Interviewer: What is the target, and where does the binder sit?

Designer: The target is Cas2, a CRISPR-associated endoribonuclease from Rhodothermus. The site is a beta sheet with its neighbouring loops and helices. A 73-residue minibinder lays its first helix across the sheet and its third strand along the edge.

Interviewer: The target sequence is: MAFWLVGYDIAEPRRLQRVARLLEDYGQRLHYSVFLCRLEADEMRRLRQGLLHIVDLEEDRLFFLRLCRGCIDALEQMGQGRGIDLRQDHWIV

The starting binder is: MRIEVERLEEGIVRVIIDLEPEDDLTRGLFAGVDRLLEALGADDLEELDQIVRFEKIGPILRVTIIARLKPPQ

A model of the two together, with the target as the first chain:
Amino acid sequence: MAFWLVGYDIAEPRRLQRVARLLEDYGQRLHYSVFLCRLEADEMRRLRQGLLHIVDLEEDRLFFLRLCRGCIDALEQMGQGRGIDLRQDHWIV
Amino acid sequence: MRIEVERLEEGIVRVIIDLEPEDDLTRGLFAGVDRLLEALGADDLEELDQIVRFEKIGPILRVTIIARLKPPQ
């Protein structure tokens, strides 16, 4: 179980919509093109495979960055002005 | 926004991204990732072991990425 930042830059509107919809199943939007996801190893694998099936790596960019365990406070401060609530009890825990 | 890159020891790189309140988080993260990949000679993050830390320093959000190339298979 780990927290991941998943960010994207998608050139085509239909792929953009599909990427965002998939990420909403796994996590919470932190910023315009960045999601915060709490994932088991098999969930991370499935999410990555699903995203790579949608994107076109010739035109699109995607990153997965693993977060340290102590980073939640900093993210909560950043997210408060952007509608992120990291203190919800049902945040995939 | 400011981005610093430092080699900590052989094969380990640290990228620090300092974001001011007006800076775009997504743009900053991609810029930091680009600097990280360049420094390690990698084409994508799947080639790396990495971890990200966020810190709030007054109005600045500091994003630190520490990474190395994964061992060969």

How should we read the comparisons?

Designer: Each mutant changes the running best binder and is compared with it. Structures and binding effects alike are computed estimates, which only experiments could confirm.

Interviewer: Take Asp34Phe + Ile65Ser. What do the original residues touch?

Designer: Asp34, on the helix, forms a salt bridge with target Arg61, while Ile65, on the fourth strand, grazes target Leu65. Predicted affinity falls. No reliable binding position emerges, and losing the charge pair is one plausible cause.

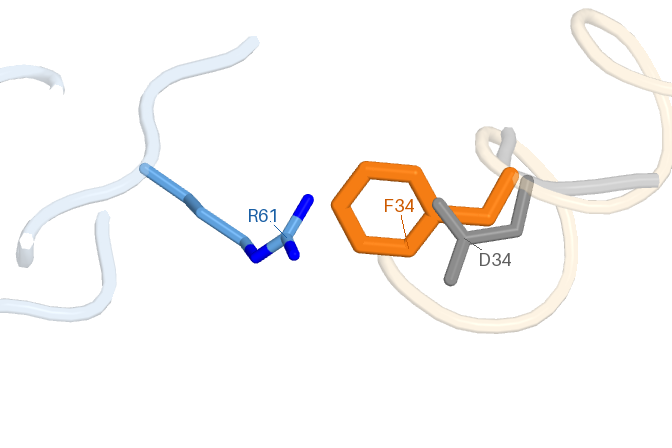
Asp34Phe beside target Arg61, with the old side chain gray, the new one orange and target residues blue. In every panel, a dashed line is a polar contact in that particular model; only those that persist from model to model count as bonds in the text.

Interviewer: What about Thr26Tyr + Glu46Asp?

Designer: The helix's Thr26 rests against target Ser33, and Glu46, in a loop, makes a salt bridge with target Arg48. Predicted binding is reduced, and the binder's placement is uncertain. Tyrosine may be too bulky, or aspartate too short.

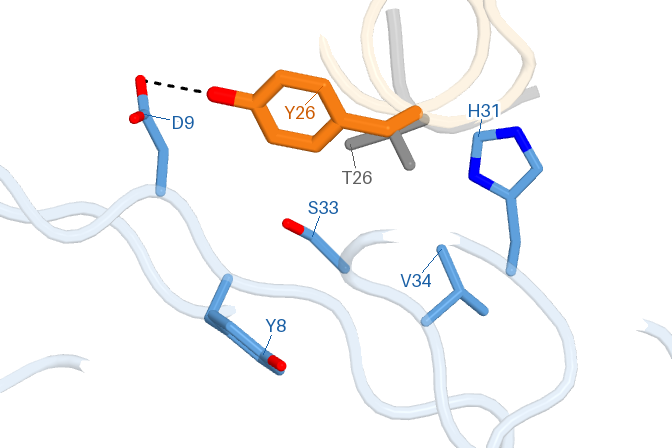
Thr26Tyr near target His31, Ser33 and Val34.

Interviewer: And Ile51Met alone?

Designer: Ile51, on the third strand, touches target Cys68. Predicted affinity rises sharply, making this the running best. Methionine touches the same cysteine, so the contacts don't explain the gain.

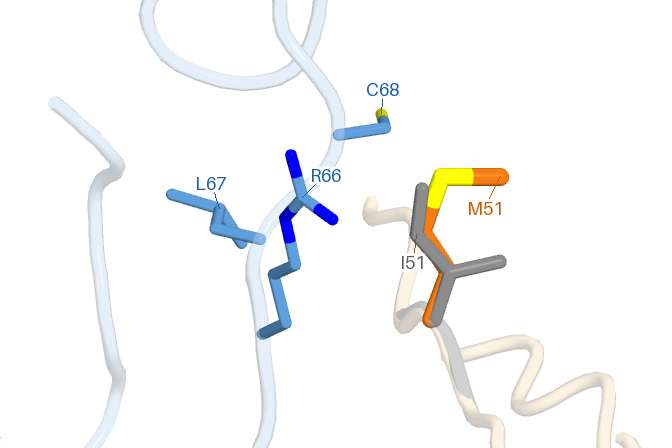
Ile51Met beside target Arg66, Leu67 and Cys68.

Interviewer: How does Phe54Tyr + Lys56Arg fare?

Designer: Further along that strand, Phe54 nestles against target Leu5, Leu67 and Leu75, while Lys56 has no stable partner in the running best. Predicted affinity falls. The binder shifts, with tyrosine meeting target Leu67 and Leu86 and arginine brushing the latter. A hydroxyl may suit this greasy patch poorly.

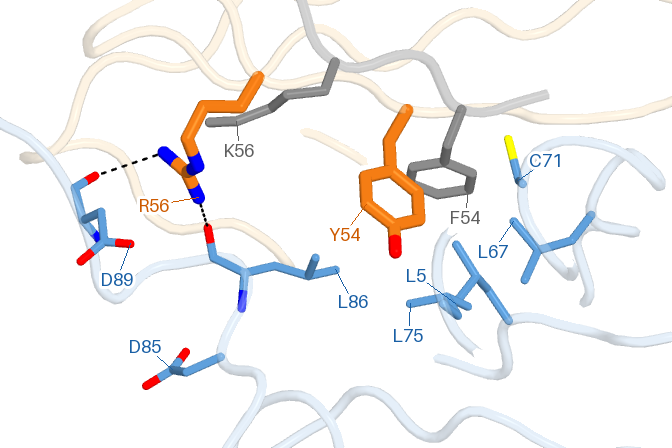
Phe54Tyr + Lys56Arg among target Leu5, Leu67, Leu75 and Leu86.

Interviewer: What happens with Glu55Thr + Pro71Glu?

Designer: Neither Glu55, on the third strand, nor Pro71, in a loop, consistently touches the target. Predicted binding is essentially unchanged, so the running best stays. The replacements find no lasting contact either, which probably explains it.

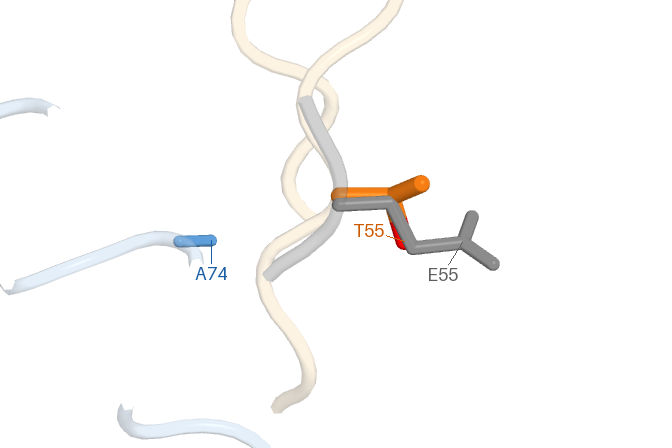
Glu55Thr with target Ala74.

Interviewer: And Glu46Leu + Glu55Ala?

Designer: Glu46 lies against target Arg48 and pairs with its charge, whereas Glu55 is unengaged. Here predicted binding is reduced. Leucine still touches the arginine but cannot form the salt bridge, and binder Thr26 loses a hydrogen bond to target His31. Either loss could contribute.

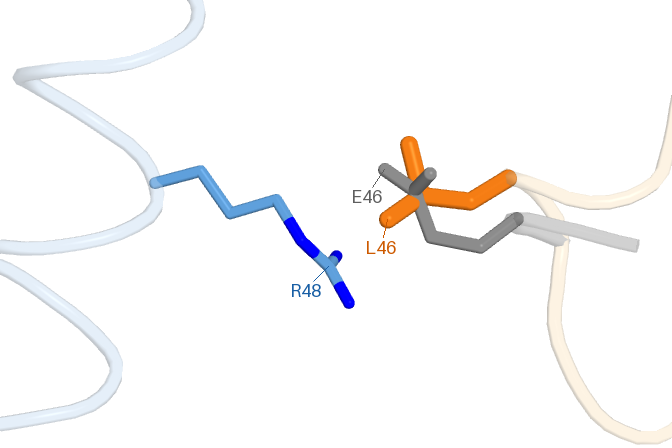
Glu46Leu beside target Arg48.

Interviewer: What does Val52Ile + Lys56Asn do?

Designer: Val52 contacts target Leu65 and Leu67, and its backbone hydrogen-bonds to those of target Arg66 and Cys68. Lys56 has no regular partner. Predicted affinity falls steeply. Isoleucine keeps the packing but loses the Cys68 bond, and asparagine skims target Leu86. Extra bulk may disturb the strand pairing.

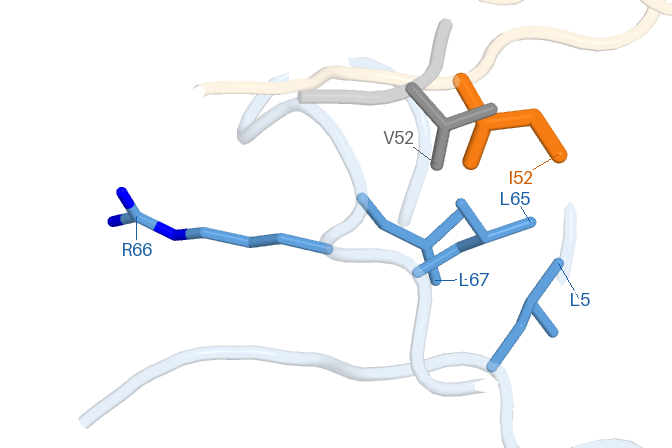
Val52Ile against target Leu65, Arg66 and Leu67.

Interviewer: What about Phe30Asp?

Designer: Phe30 reaches from the helix to target Gly7, Tyr8, Asp9, Arg61, Leu62 and Phe63. Predicted binding is greatly reduced, with no dependable model of the complex. Aspartate probably leaves that broad surface uncovered while putting a negative charge near target Asp9.

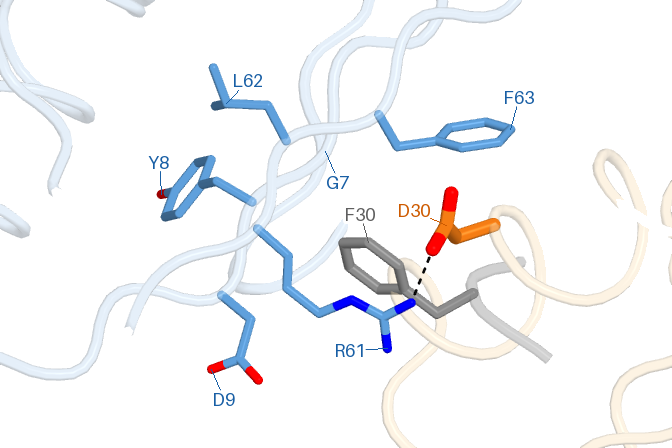
Phe30Asp among target Tyr8, Asp9, Arg61 and Phe63.

Interviewer: And Leu29Phe + Leu61Met?

Designer: Leu29, on the helix, meets target Val34 and Phe63; Leu61, on the fourth strand, meets target Met78. There is a large fall in predicted affinity. The binder's position becomes unclear. The ring may crowd the helix's contact face, though methionine could share the blame.

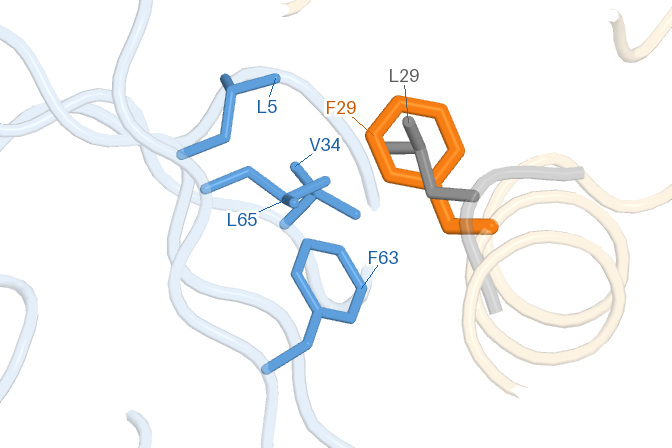
Leu29Phe near target Val34, Phe63 and Leu65.

Interviewer: How about Leu25His + Lys56Leu?

Designer: Leu25, on the helix, leans on target His31, while Lys56 lacks a persistent contact. Predicted affinity falls a long way, and no convincing arrangement emerges. A polar ring may be a poor substitute for leucine's hydrophobic packing, but the changes aren't separated.

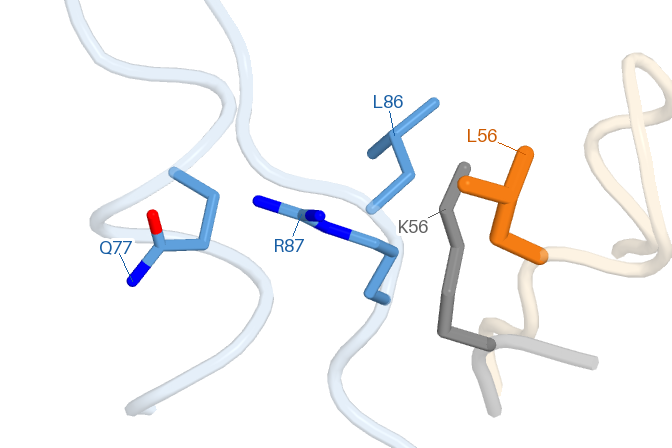
Lys56Leu with target Gln77, Leu86 and Arg87.

Interviewer: What comes of Phe30Met + Glu46Trp?

Designer: Phe30 covers the patch around target Tyr8 and Phe63, and Glu46 pairs with target Arg48. Predicted binding is much reduced. Methionine misses target Gly7 and Leu62, while tryptophan touches target Met44, Arg48 and Phe64 without a salt bridge. The added packing apparently cannot replace what is lost.

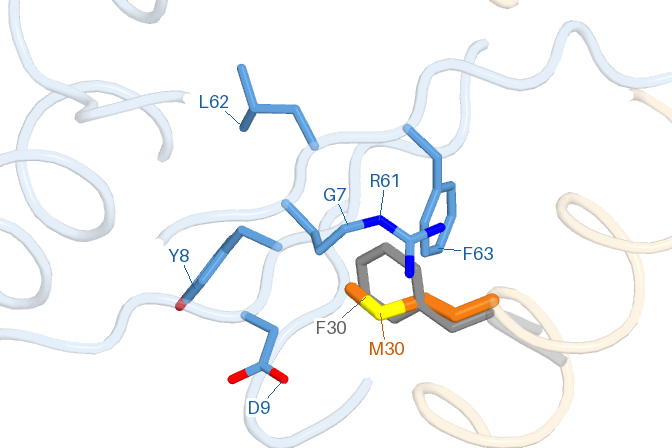
Phe30Met among target Gly7, Tyr8, Leu62 and Phe63.

Interviewer: And Asp34Glu + Phe54Val?

Designer: Asp34 pairs with target Arg61, and Phe54 sits against target Leu5, Leu67 and Leu75. Predicted affinity falls sharply. Glutamate keeps the salt bridge; valine keeps target Leu75 but trades the other leucines for Cys71 and Ala74. Valine may be too short, or the longer acid may fit awkwardly.

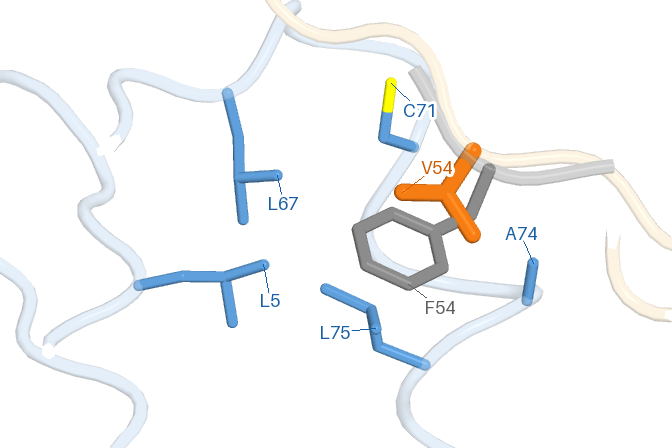
Phe54Val among target Leu5, Leu67, Cys71, Ala74 and Leu75.

Interviewer: What about Val33Ile + Phe54Leu?

Designer: Val33, on the helix, touches target Leu65, and Phe54 occupies that same leucine patch. Predicted binding is improved, and both changes join the running best. Isoleucine adds target Phe63 and leucine holds target Leu67 and Leu75, although binder Phe30 loses target Gly7. The hydrophobic surfaces may fit together better, through either change or both.

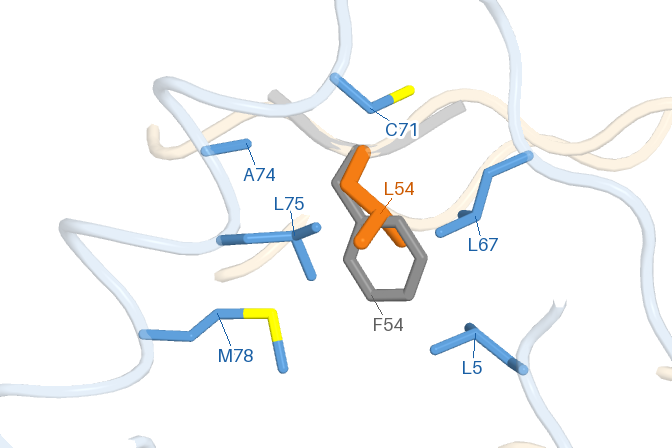
Phe54Leu among target Leu5, Leu67 and Leu75.

Interviewer: How does Asp34Leu do alone?

Designer: Asp34 still has its salt bridge to target Arg61. Predicted affinity falls heavily, and the binder cannot be placed reliably. Since this change stands alone, it suggests that the charge pair matters and that a hydrophobic side chain is no substitute.

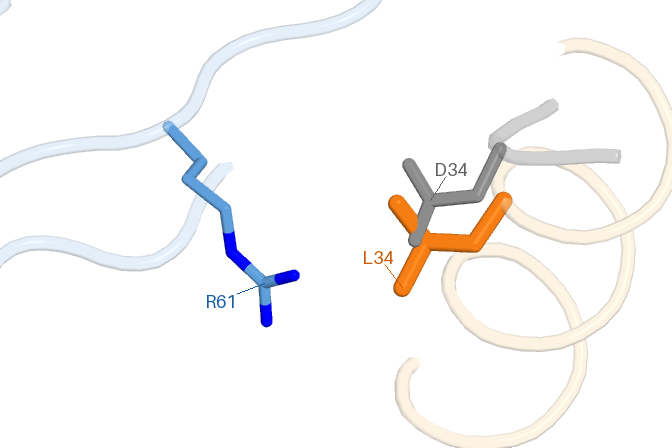
Asp34Leu beside target Arg61.

Interviewer: And Phe30Tyr + Leu45Phe?

Designer: Phe30 contacts target Tyr8, Asp9 and Arg61 through Phe63, while Leu45, in a loop, contacts target Phe63 and Leu65. Predicted binding is severely reduced. There is no trustworthy complex to inspect, but both replacements are larger, so crowding is plausible.

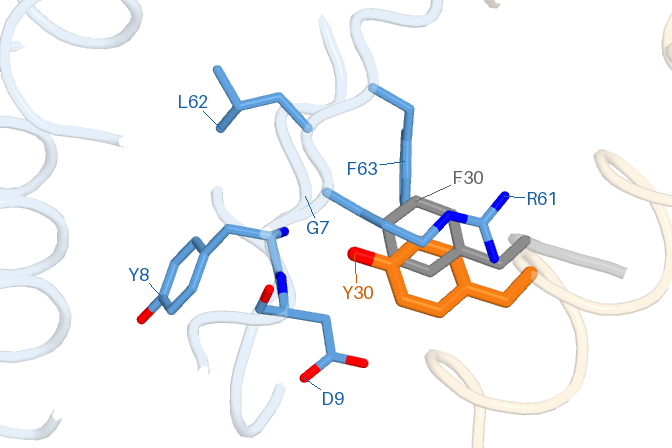
Phe30Tyr among target Tyr8, Asp9, Arg61 and Phe63.

Interviewer: What happens with Met51Gln + Val52Thr?

Designer: Met51 touches target Cys68; Val52 lies against target Leu65 and Leu67 and pairs with the target backbone. Predicted affinity rises, and this becomes the running best. Glutamine keeps the cysteine contact, while threonine retains the backbone bonds and target Leu67 but leaves Leu65. Threonine's valine-like shape may preserve the pairing, though the contacts leave the gain unexplained.

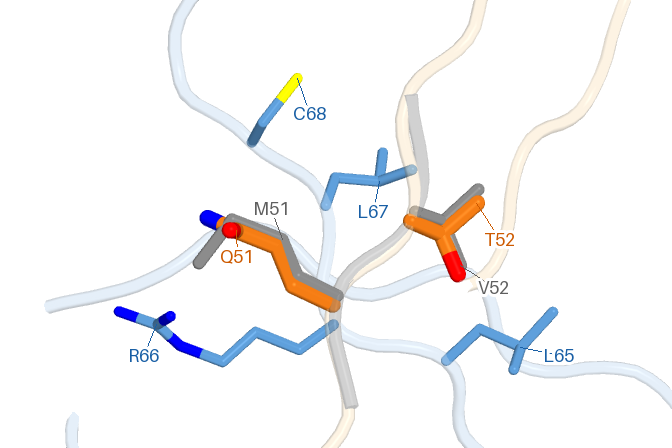
Met51Gln + Val52Thr along target Leu65, Arg66, Leu67 and Cys68.

Interviewer: And Thr26Gln + Lys56Trp?

Designer: Thr26 hydrogen-bonds to target His31 and Ser33, and Lys56 now rests on target Gln77. Predicted binding is about the same, so neither change is kept. Glutamine bonds to target Tyr8's backbone, tryptophan engages target Ala74, Gln77 and Met78, and binder Asp24 bonds to target His31. These contacts may merely offset those given up.

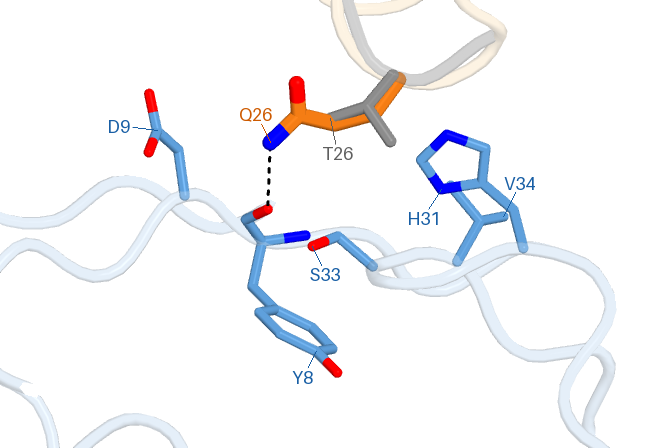
Thr26Gln near target Tyr8, His31 and Ser33.

Interviewer: What about Glu10Asp + Gln51Ile?

Designer: Glu10, in a loop, has no stable target contact, and Gln51 touches target Cys68. Predicted affinity hardly moves, and the running best stands. Aspartate stays unengaged and isoleucine meets the same cysteine. Given the large predicted gain from replacing isoleucine earlier, this position's preference may depend on its neighbours.

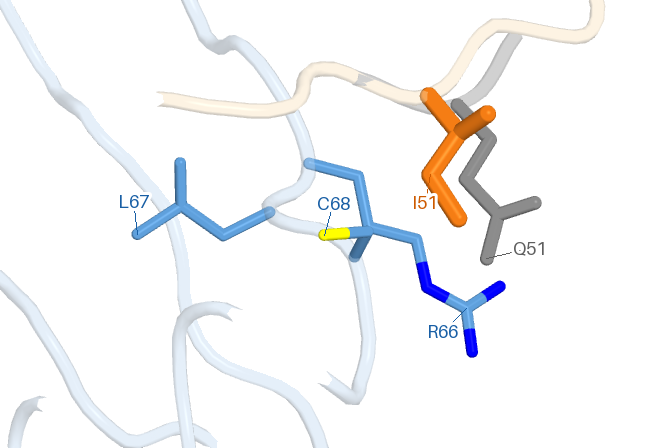
Gln51Ile beside target Arg66, Leu67 and Cys68.

Interviewer: How does Thr26His + Gln50Trp fare?

Designer: Thr26 bonds to target His31 and Ser33. Gln50, on the third strand, hydrogen-bonds to the backbone of target Phe64 and Arg66 and touches target Leu65. Predicted binding is greatly reduced. Histidine bonds to target Tyr8's backbone, but tryptophan keeps only the leucine contact. Binder Ile33 and Leu45 lose that leucine, and binder Glu46 stops packing against target Arg48. Tryptophan may wedge the surfaces apart, outweighing contacts gained by binder Asp24 and Phe30.

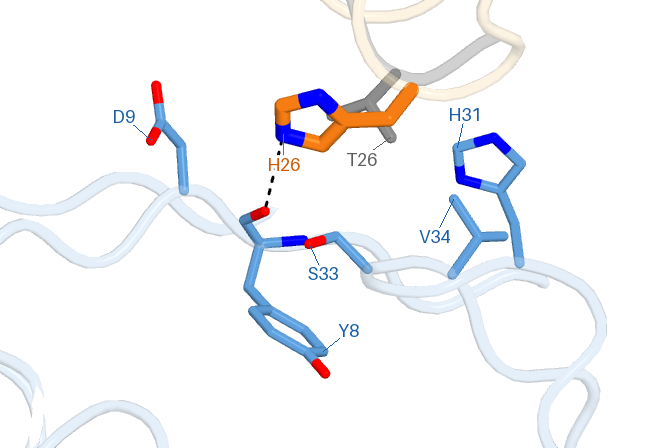
Thr26His near target Tyr8, Asp9, Ser33 and Val34.

Interviewer: Which design is best overall?

Designer: The one carrying Val33Ile + Ile51Gln + Val52Thr + Phe54Leu, whose predicted binding is greatly improved over the start. Its sequence is: MRIEVERLEEGIVRVIIDLEPEDDLTRGLFAGIDRLLEALGADDLEELDQQTRLEKIGPILRVTIIARLKPPQ

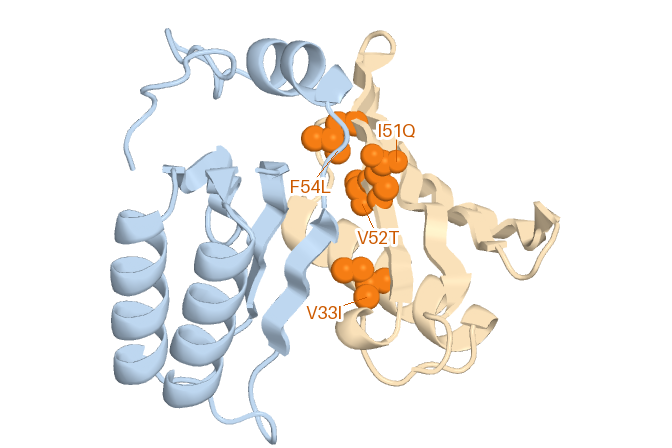
The final complex, with the target pale blue, the binder pale orange and side chains that differ from the start as orange spheres.

Interviewer: So what does this target want from a binder?

Designer: The predictions favor a closely fitted hydrophobic face with polar anchors around it. On the binder's helix, that means Phe30 covering the patch around target Tyr8 and Phe63, supported by medium-sized aliphatic residues: Leu25, Leu29, Ile33 and the loop's Leu45. They also favor binder Asp34 and Glu46 opposite target Arg61 and Arg48, and a hydrogen-bonding side chain such as threonine at binder position 26.

Along the binder's third strand, they favor Gln50 bonding to the target backbone, a compact residue such as threonine at 52 that preserves strand pairing, and leucine at 54 against the target's leucines. Beside Thr52, position 51 accepts glutamine or isoleucine.

The changes to avoid, by these predictions, are replacing Phe30, removing either salt bridge, adding bulk at binder positions 29, 45, 50 or 52, and putting tyrosine or valine at 54. The warnings for Phe30 and Asp34 are firmest because single changes support them, while the others rest on paired changes.